Changing a nanobody against Mu-like prophage protein gp37

The target is Mu-like prophage protein gp37 from Enterobacterales: MITTIEDALCLRLHEGLGLMVSDVVSWDVMTDDLAVILGRLPGAFVTFTGITSSVAHDTRRTRYKVSGRFGVYVADYNLRENEAIRHGGVRLDEPGCYRMVRAVRRLLSGQDLGLNIGCLQPATVRPVTNRVFSEQAVAMYECLFDTTWYEDTLPNRSWPVPPDSDDLPDMDFVRWQGRMDAPVPPHHSTHGAFSIDGEVVAQDIVNHQKTTETSDD

The starting nanobody, numbered sequentially rather than by an antibody scheme: QVQLVESGGGMVQPGGSLRLSCAASGFDFSSYFMSWVRRAPGKGPEWVSTIGRNGGPTSYADSVKGRFTISRDNAKNTLYLQMNSLKPEDTALYYCTAAKEVYFNSIGGGFDYWGQGTQVTVSS

Modelled complex:
């Protein structure tokens, strides 16, 4: 869900901002490569900032309502910090950061992005200060947005079962060889596990054993 | 070594359908936005469609909305374009492209990887 929301934000902003920005980027917060930012100004950068809460949706605790927060960072040159050669660039051309903040909040507030999520709620807007940004004369603003989605639980003391389709999220347990209730052979590029009569059939070691940890609630 | 290999192009009559495929190798396919870009004779590149990393979010150029469907299979490292109700104006060389970023204008400077293209010709 997190990656899906980030990608939907990127695609929405791409269509809506048009030429106001040079690029819309899914920003990897684990990298310090500011060359991506500096090469993309004026720019918008999308990242997941965190889960703020997870609350049981029902008394059975089969589903949790997750509250998540996403950041849209808008950045442009601030030519007051660099007097040398940037006089005709960003200061003369629209947009400035405030125009981009307004546009981003206009495009995203109240939108579900065509996803099964709560409509985006605009949250805080704050300047982002950084020594490198100051040295490069870059102004950046963080625009936060809140949404919600649901996450299903496994039954207590159970393990994932192989999914029916390679595009389902639980396929990651097959790909990374995690423990599963119906053991699946180690297979990094398969159409997933075979199942005959409700058991995983022989990609590995347990063709004839069925271990069922059913939690009938 | 990064490779993007397109297939499924050919000749088709107006109103016909084609399905393009793009086999990817040499990079982490599921970490990239995948796009189709086309180049008609005598014209510059035109962005056609983009799909998000998990295959859920999609975006289309207005000229192809409702006729074309982009999809991906991350287990097979393969991108697809289903093209229905084809028009003579769809005649072009179709490129598979990959990028870490989403682009506003489908101009080549921002895509990290490009295929060689597959020809689609729509004529009676």
């Amino acid at each position: 869900m997190i990656t899906t929301i980030e990608d939907a934000l990127c695609l929405r902003l791409h269509e809506g901002l048009g030429l106001m920005v040079s690029d819309v980027v899914s920003w990897d917060v684990m990298t310090d490569d500011l060359a991506v930012i500096l090469g993309r100004l004026p720019g918008a950068f999308v990242t997941f900032t965190g889960i703020t809460s997870s609350v049981a949706h029902d008394t059975r605790r089969t589903r949790y309502k997750v509250s998540g927060r996403f950041g849209v960072y808008v950045a442009d040159y601030n030519l007051r910090e660099n007097e040398a050669i940037r006089h005709g660039g960003v200061r003369l051309d629209e947009p400035g950061c405030y125009r981009m903040v307004r546009a981003v909040r206009r495009l995203l507030s109240g939108q579900d992005l065509g996803l099964n999520i709560g409509c985006l709620q605009p949250a805080t807007v704050r300047p982002v200060t950084n020594r490198v940004f100051s040295e490069q004369a870059v102004a950046m603003y963080e625009c936060l947005f809140d949404t919600t989605w649901y996450e299903d639980t496994l039954p207590n003391r159970s393990w994932p079962v192989p999914p029916d389709s390679d595009d389902l999220p639980d396929m990651d347990f097959v790909r990374w060889q995690g423990r599963m209730d119906a053991p699946v052979p180690p297979h990094h590029s398969t159409h997933g596990a075979f199942s005959i009569d409700g058991e995983v059939v022989a990609q590995d070691i347990v063709n004839h054993q069925k271990t069922t940890e059913t939690s009938d609630d | 070594q990064v490779q993007l290999v397109e297939s499924g192009g050919g000749m088709v009559q107006p109103g016909g359908s084609l399905r393009l495929s793009c086999a990817a190798s040499g990079f982490d396919f599921s970490s990239y936005f995948m796009s189709w870009v086309r180049r008609a004779p005598g014209k510059g590149p035109e962005w056609v469609s983009t799909i998000g990393r998990n295959g859920g979010p999609t975006s289309y150029a207005d000229s192809v909305k409702g006729r074309f469907t982009i999809s991906r299979d991350n287990a097979k490292n393969t991108l697809y374009l289903q093209m229905n109700s084809l028009k003579p104006e769809d005649t072009a060389l179709y490129y598979c492209t990959a990028a870490k970023e989403v682009y506003f204008n489908s101009i080549g400077g921002g895509f990290d990887y490009w295929g060689q293209g597959t020809q689609v010709t729509v004529s009676s």

Structures and outcomes are computed, not measured, with each effect judged by comparing the scores of predicted interfaces.

1. What do the nanobody changes G52->A, K100->R and V102->A do? G52 grazes target D7 and L11, K100 has no lasting contact, and V102 rests on target C10, L11 and H14 while pairing backbones with V24. By the score, the mutant is far inferior to its parent, the starting design. It has no reliable placement, so contacts cannot explain the loss, though alanine may underfill the space at 102.

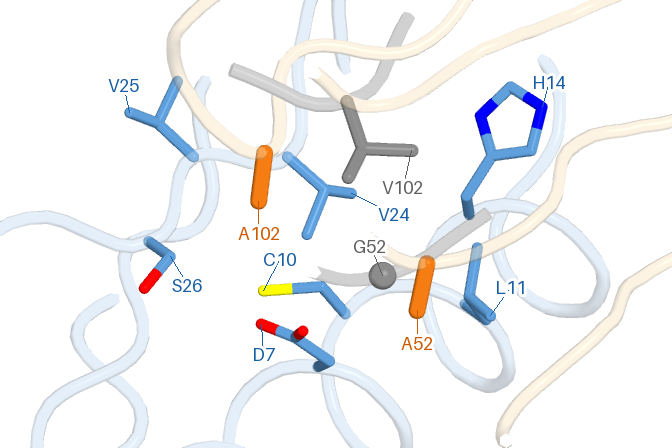
V102->A and G52->A near target D7, L11 and V24, with old side chains gray, new ones orange and target residues blue. Only one of the repeated predictions is pictured each time, with dashes for its possible hydrogen bonds; the text follows the consensus of the predictions, so the two can differ.

2. How about G55->S, P57->L and V102->I? Binder G55 makes no consistent contact, P57 lies against target helix residues T4, D7 and A8, and V102 bridges that helix and target V24. This mutant is far inferior, and its position is uncertain. Isoleucine's branching may fit poorly at 102, but any of the three could be responsible.

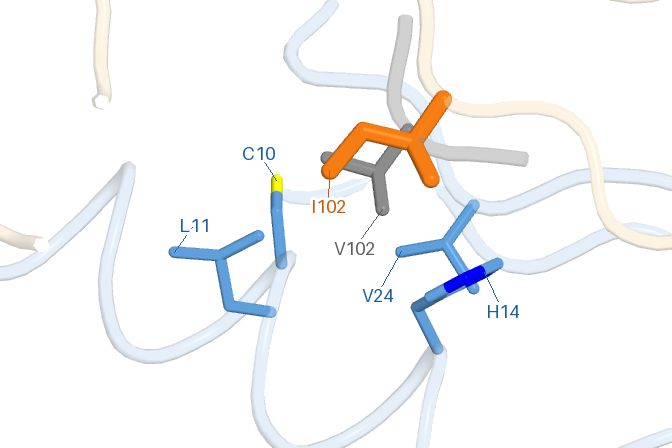
V102->I beside target C10, L11, H14 and V24.

3. What happens with G52->M alone, where the CDR2 glycine just brushes target D7 and L11? The score rates it far inferior. No dependable complex emerges, probably because there is little room for a side chain so near the helix.

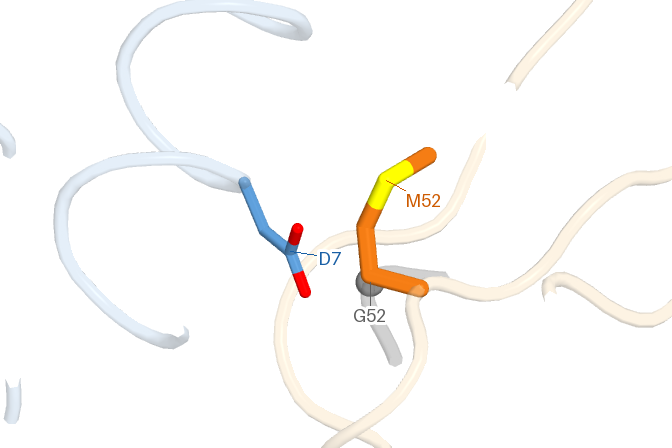
G52->M beside target D7.

4. What comes of R53->Y, Y103->F and N105->H? Binder R53 forms salt bridges with target E6 and D7 and a hydrogen bond to S26. Binder Y103 touches target D23 and bonds through its backbone to H14, while binder N105 skims target L19. The result is far inferior, with no trustworthy arrangement. Losing the positive charge opposite two acids is a plausible cause, though not an isolated one.

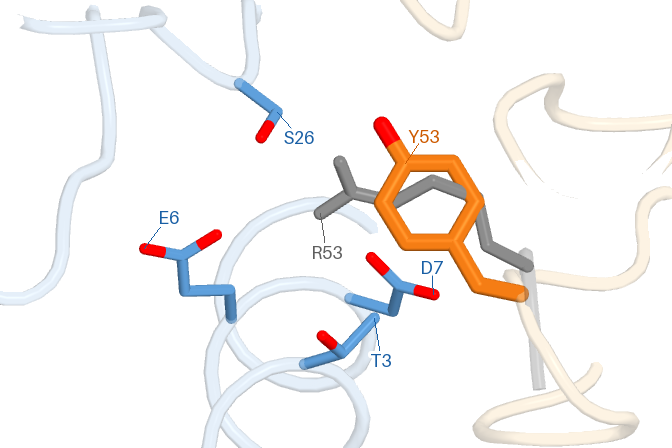
R53->Y, overlaid on the parent's pose, with target T3, E6, D7 and S26.

5. How does F33->W fare, given that this CDR1 ring lies on target D7 and C10? It is inferior by a wide margin. The nanobody cannot be placed reliably, which suggests that the larger ring crowds the helix.

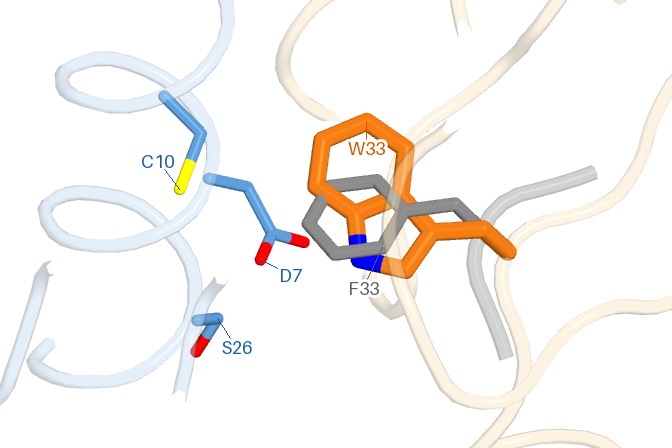
F33->W near target D7, C10 and S26.

6. And F104->G, where the CDR3 phenylalanine touches target H14, G18 and V21 through V24? This mutant is far inferior by the score, and its contacts are unresolved. Glycine removes the side chain and adds flexibility, either of which could unsettle CDR3.

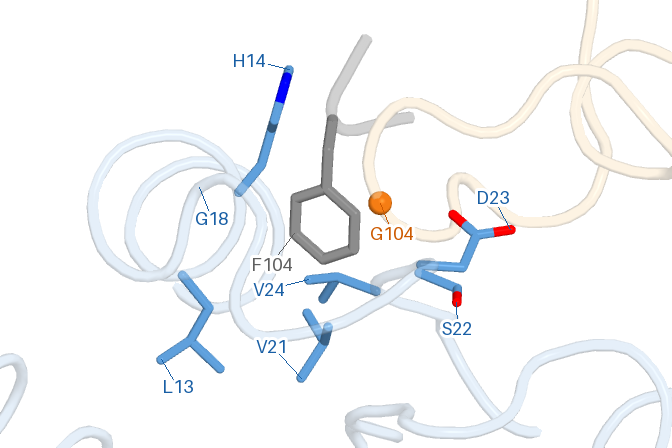
F104->G, overlaid on the parent's pose, with target H14, G18 and V21 through V24.

7. What follows from G52->Y, R53->Y and E101->F? Binder G52 sits near target D7, R53 pairs with target E6 and D7, and E101 touches target V25 and forms a salt bridge with R40, close to the like-charged D23. The combination proves far inferior and has no credible placement. Crowding at 52 and lost charge at 53 would fit the earlier results.

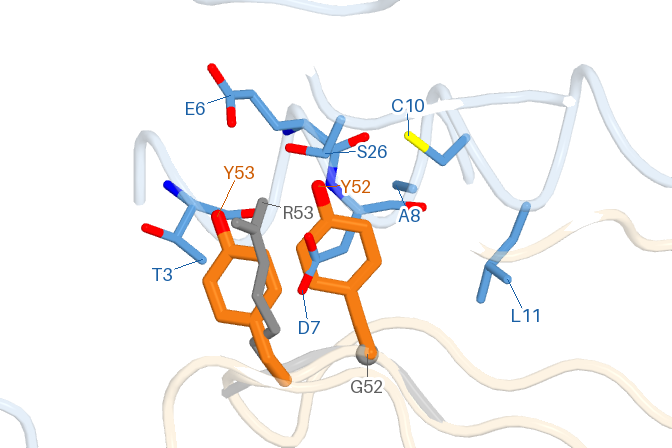
R53->Y and G52->Y, overlaid on the parent's pose, with target E6, D7 and L11.

8. What about P57->V, E101->N and F104->N? The proline touches target T4, D7 and A8, the glutamate lies by target D23, V25 and R40, and the phenylalanine covers target H14 and the following loop. This mutant is superior by the score and becomes the parent. V57 contacts target D7, A8 and L11. N101 keeps target V25 while shedding both the salt bridge and the repulsion, and N104 hydrogen-bonds to the target backbone at G18 and V21. An amide may suit that loop's exposed backbone, but the three changes share the credit.

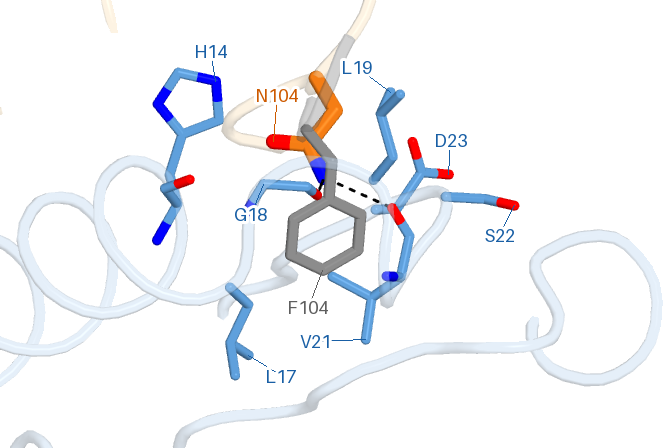
F104->N with target H14, G18, V21 and S22.

9. Where do G56->H, V57->K and N101->Y lead? Binder G56 scarcely reaches target T4 and L115, V57 sits on target D7, A8 and L11, and N101 meets target V25. The score finds the mutant far inferior, and no clear complex is predicted. Lysine may be poorly suited to the nonpolar target A8 and L11, although either new ring could also interfere.

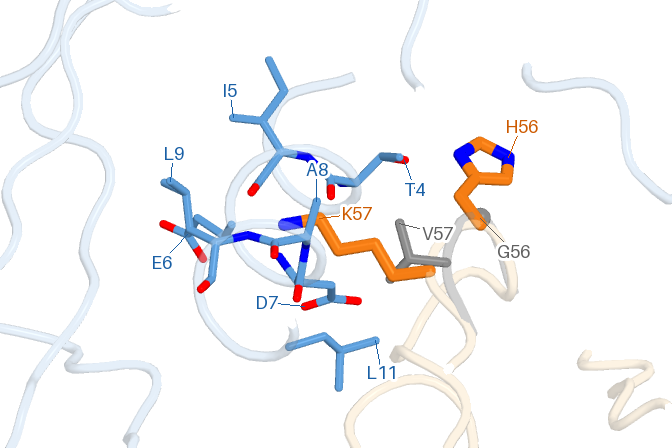
V57->K and G56->H, overlaid on the parent's pose, with target T4, D7, A8 and L11.

10. What is the effect of S59->K, V102->T and Y103->E? Binder S59 touches target L11 and hydrogen-bonds to E15, V102 holds target L11, H14 and V24, and Y103 engages target H14, D23 and R40. The mutant is inferior. The nanobody shifts, K59 forms a salt bridge with target E15, and binder N54 reaches target T3. However, T102 and E103 lose steady contact, binder T50 leaves target L11, and N104 loses its bonds to the target loop. One new charge pair apparently cannot offset a disengaged CDR3.

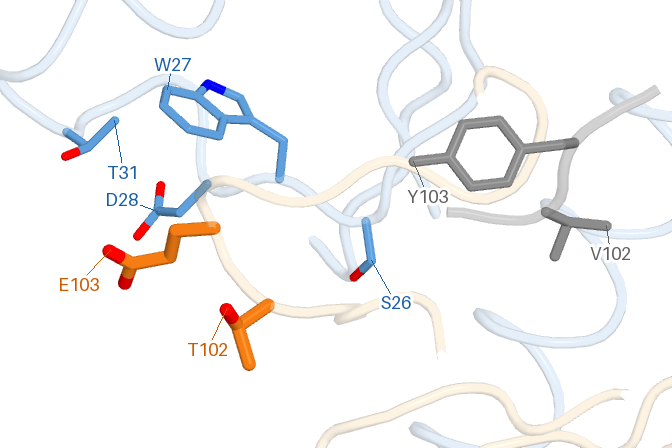
V102->T and Y103->E, with the parent overlaid on the new pose, near target S26, W27, D28 and T31.

11. How do G52->L, K100->Q and V102->I perform? The first two positions lightly touch target D7 and S26 respectively, while V102 contacts target L11, H14 and V24. Together they are far inferior, leaving no interpretable interface. Bulk at 52 is again a likely contributor.

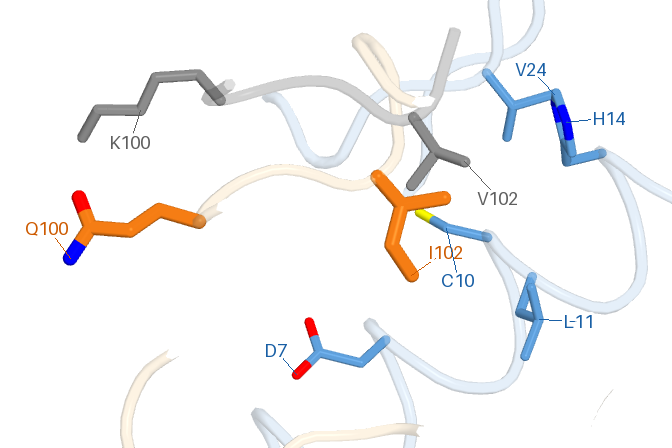
V102->I and K100->Q near target C10, L11, H14 and V24.

12. What does N101->H do at a position resting on target V25? It is about level by the score, so the parent stays. Histidine touches target R40 as well as V25, but the added contact brings no evident benefit.

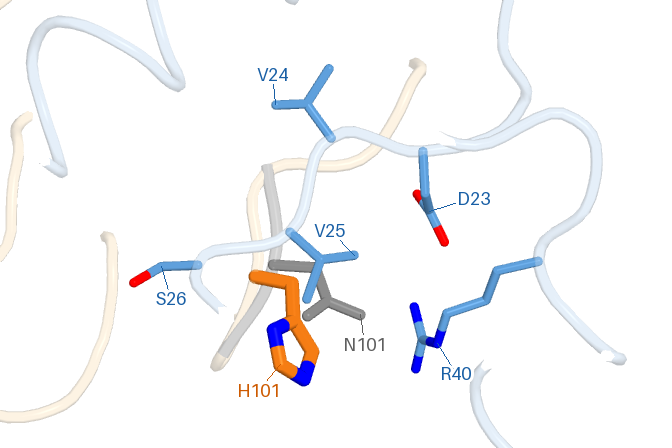
N101->H with target D23, V25 and R40.

13. What results from F33->S, N54->T and S59->N? In the parent, F33 covers target D7, C10 and L11, N54 hydrogen-bonds to target T4, and S59 to target E15. A far inferior mutant results, with no settled position. Removing the ring may strip needed packing from the helix, though disturbed hydrogen bonds could matter too.

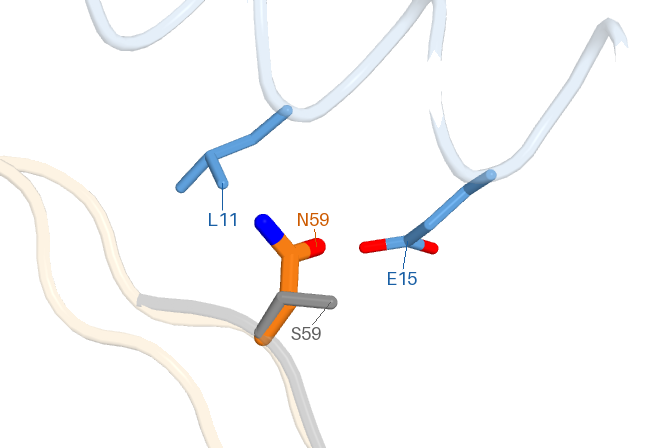
S59->N, overlaid on the parent's pose, with target L11 and E15.

14. How does a mutant with G56->E, S59->L and Y103->F compare? Binder G56 grazes target T4, S59 contacts target L11 and E15, and Y103 meets target H14, D23 and R40. It roughly ties with the parent, which is kept. E56 touches and hydrogen-bonds to target T4, L59 merely rests on target E15, and F103 retains only its backbone bond to target H14. Binder T50 and N104 lose target L11 and G18 respectively, so gains and losses may cancel.

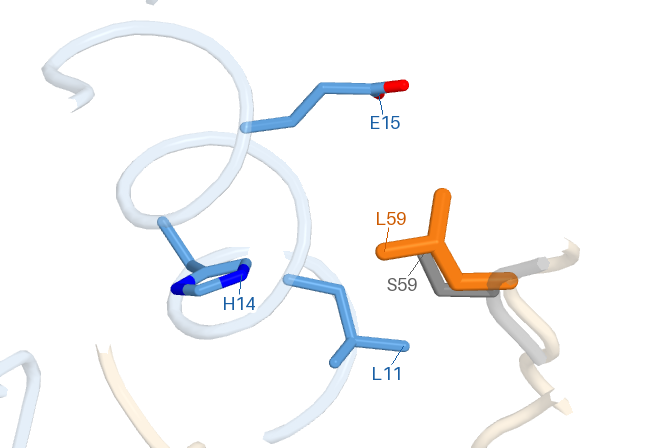
S59->L beside target L11, H14 and E15.

15. What of G56->Q alone, replacing a glycine that hardly touches target T4 and L115? It is superior by the score and is carried forward. Glutamine lies against target T4 and hydrogen-bonds to it, probably because its long polar side chain spans a gap that glycine cannot. Framework contacts may help too, as binder W47 meets target H14 and binder K65 forms a salt bridge with target E15.

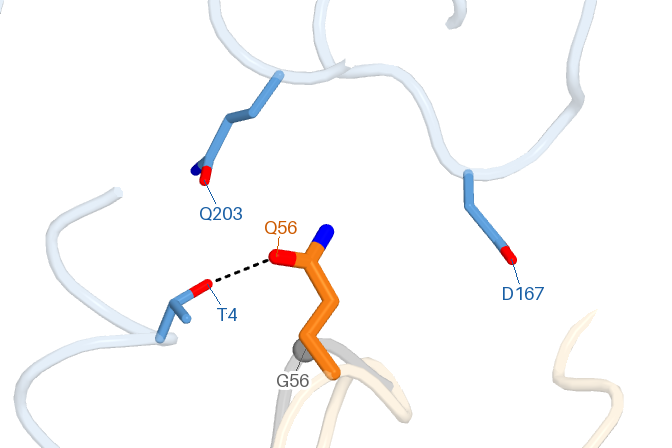
G56->Q with target T4, D167 and Q203.

16. What happens with N101->H, V102->L and Y103->S? In this parent, N101 bonds to target D23 and touches V25, V102 contacts target L11, H14 and V24, and the Y103 backbone bonds to target H14. The score rates the mutant superior, and all three changes are kept. The nanobody shifts, with H101 against target V25 and R40 and S103 making only faint contact. L102 keeps valine's contacts and adds target C10, while binder N104 gains a hydrogen bond to target H14. The binder's W47 and K65 contacts disappear, and S59 leaves target L11. Leucine may fill its site more fully, but its share cannot be separated from the others.

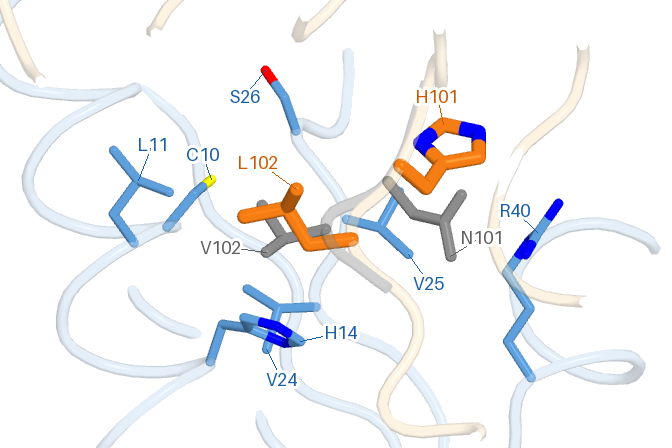
V102->L and N101->H with target C10, L11, H14, V25 and R40.

The best design, far superior to the start by the score and with a confidently predicted interface, carries G56->Q, P57->V, E101->H, V102->L, Y103->S and F104->N: QVQLVESGGGMVQPGGSLRLSCAASGFDFSSYFMSWVRRAPGKGPEWVSTIGRNGQVTSYADSVKGRFTISRDNAKNTLYLQMNSLKPEDTALYYCTAAKHLSNNSIGGGFDYWGQGTQVTVSS

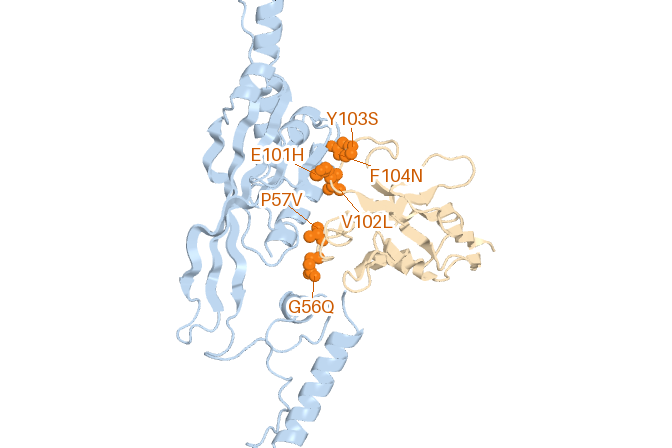
The final complex, with the target pale blue, the binder pale orange and side chains that differ from the start as orange spheres.

The predictions favor a binder that holds both the target helix from T3 to E15 and the loop and strand after it. Along the helix, they favor phenylalanine at binder position 33, arginine at 53 facing target E6 and D7, amides at 54 and 56 beside target T4, a compact nonpolar residue at 57, and serine at 59 bonding to target E15. In CDR3, they favor asparagine or histidine at 101 over target V25, leucine at 102 against target C10, L11 and H14 with its backbone paired to V24, and asparagine at 104 bonding to the target loop's backbone. Position 103 can be small.

The clearest things to avoid are bulk at 52, tryptophan at 33 and glycine at 104. Tyrosine at 53, lysine at 57, and alanine, isoleucine or threonine at 102 are also suspect, though each appears only alongside other changes.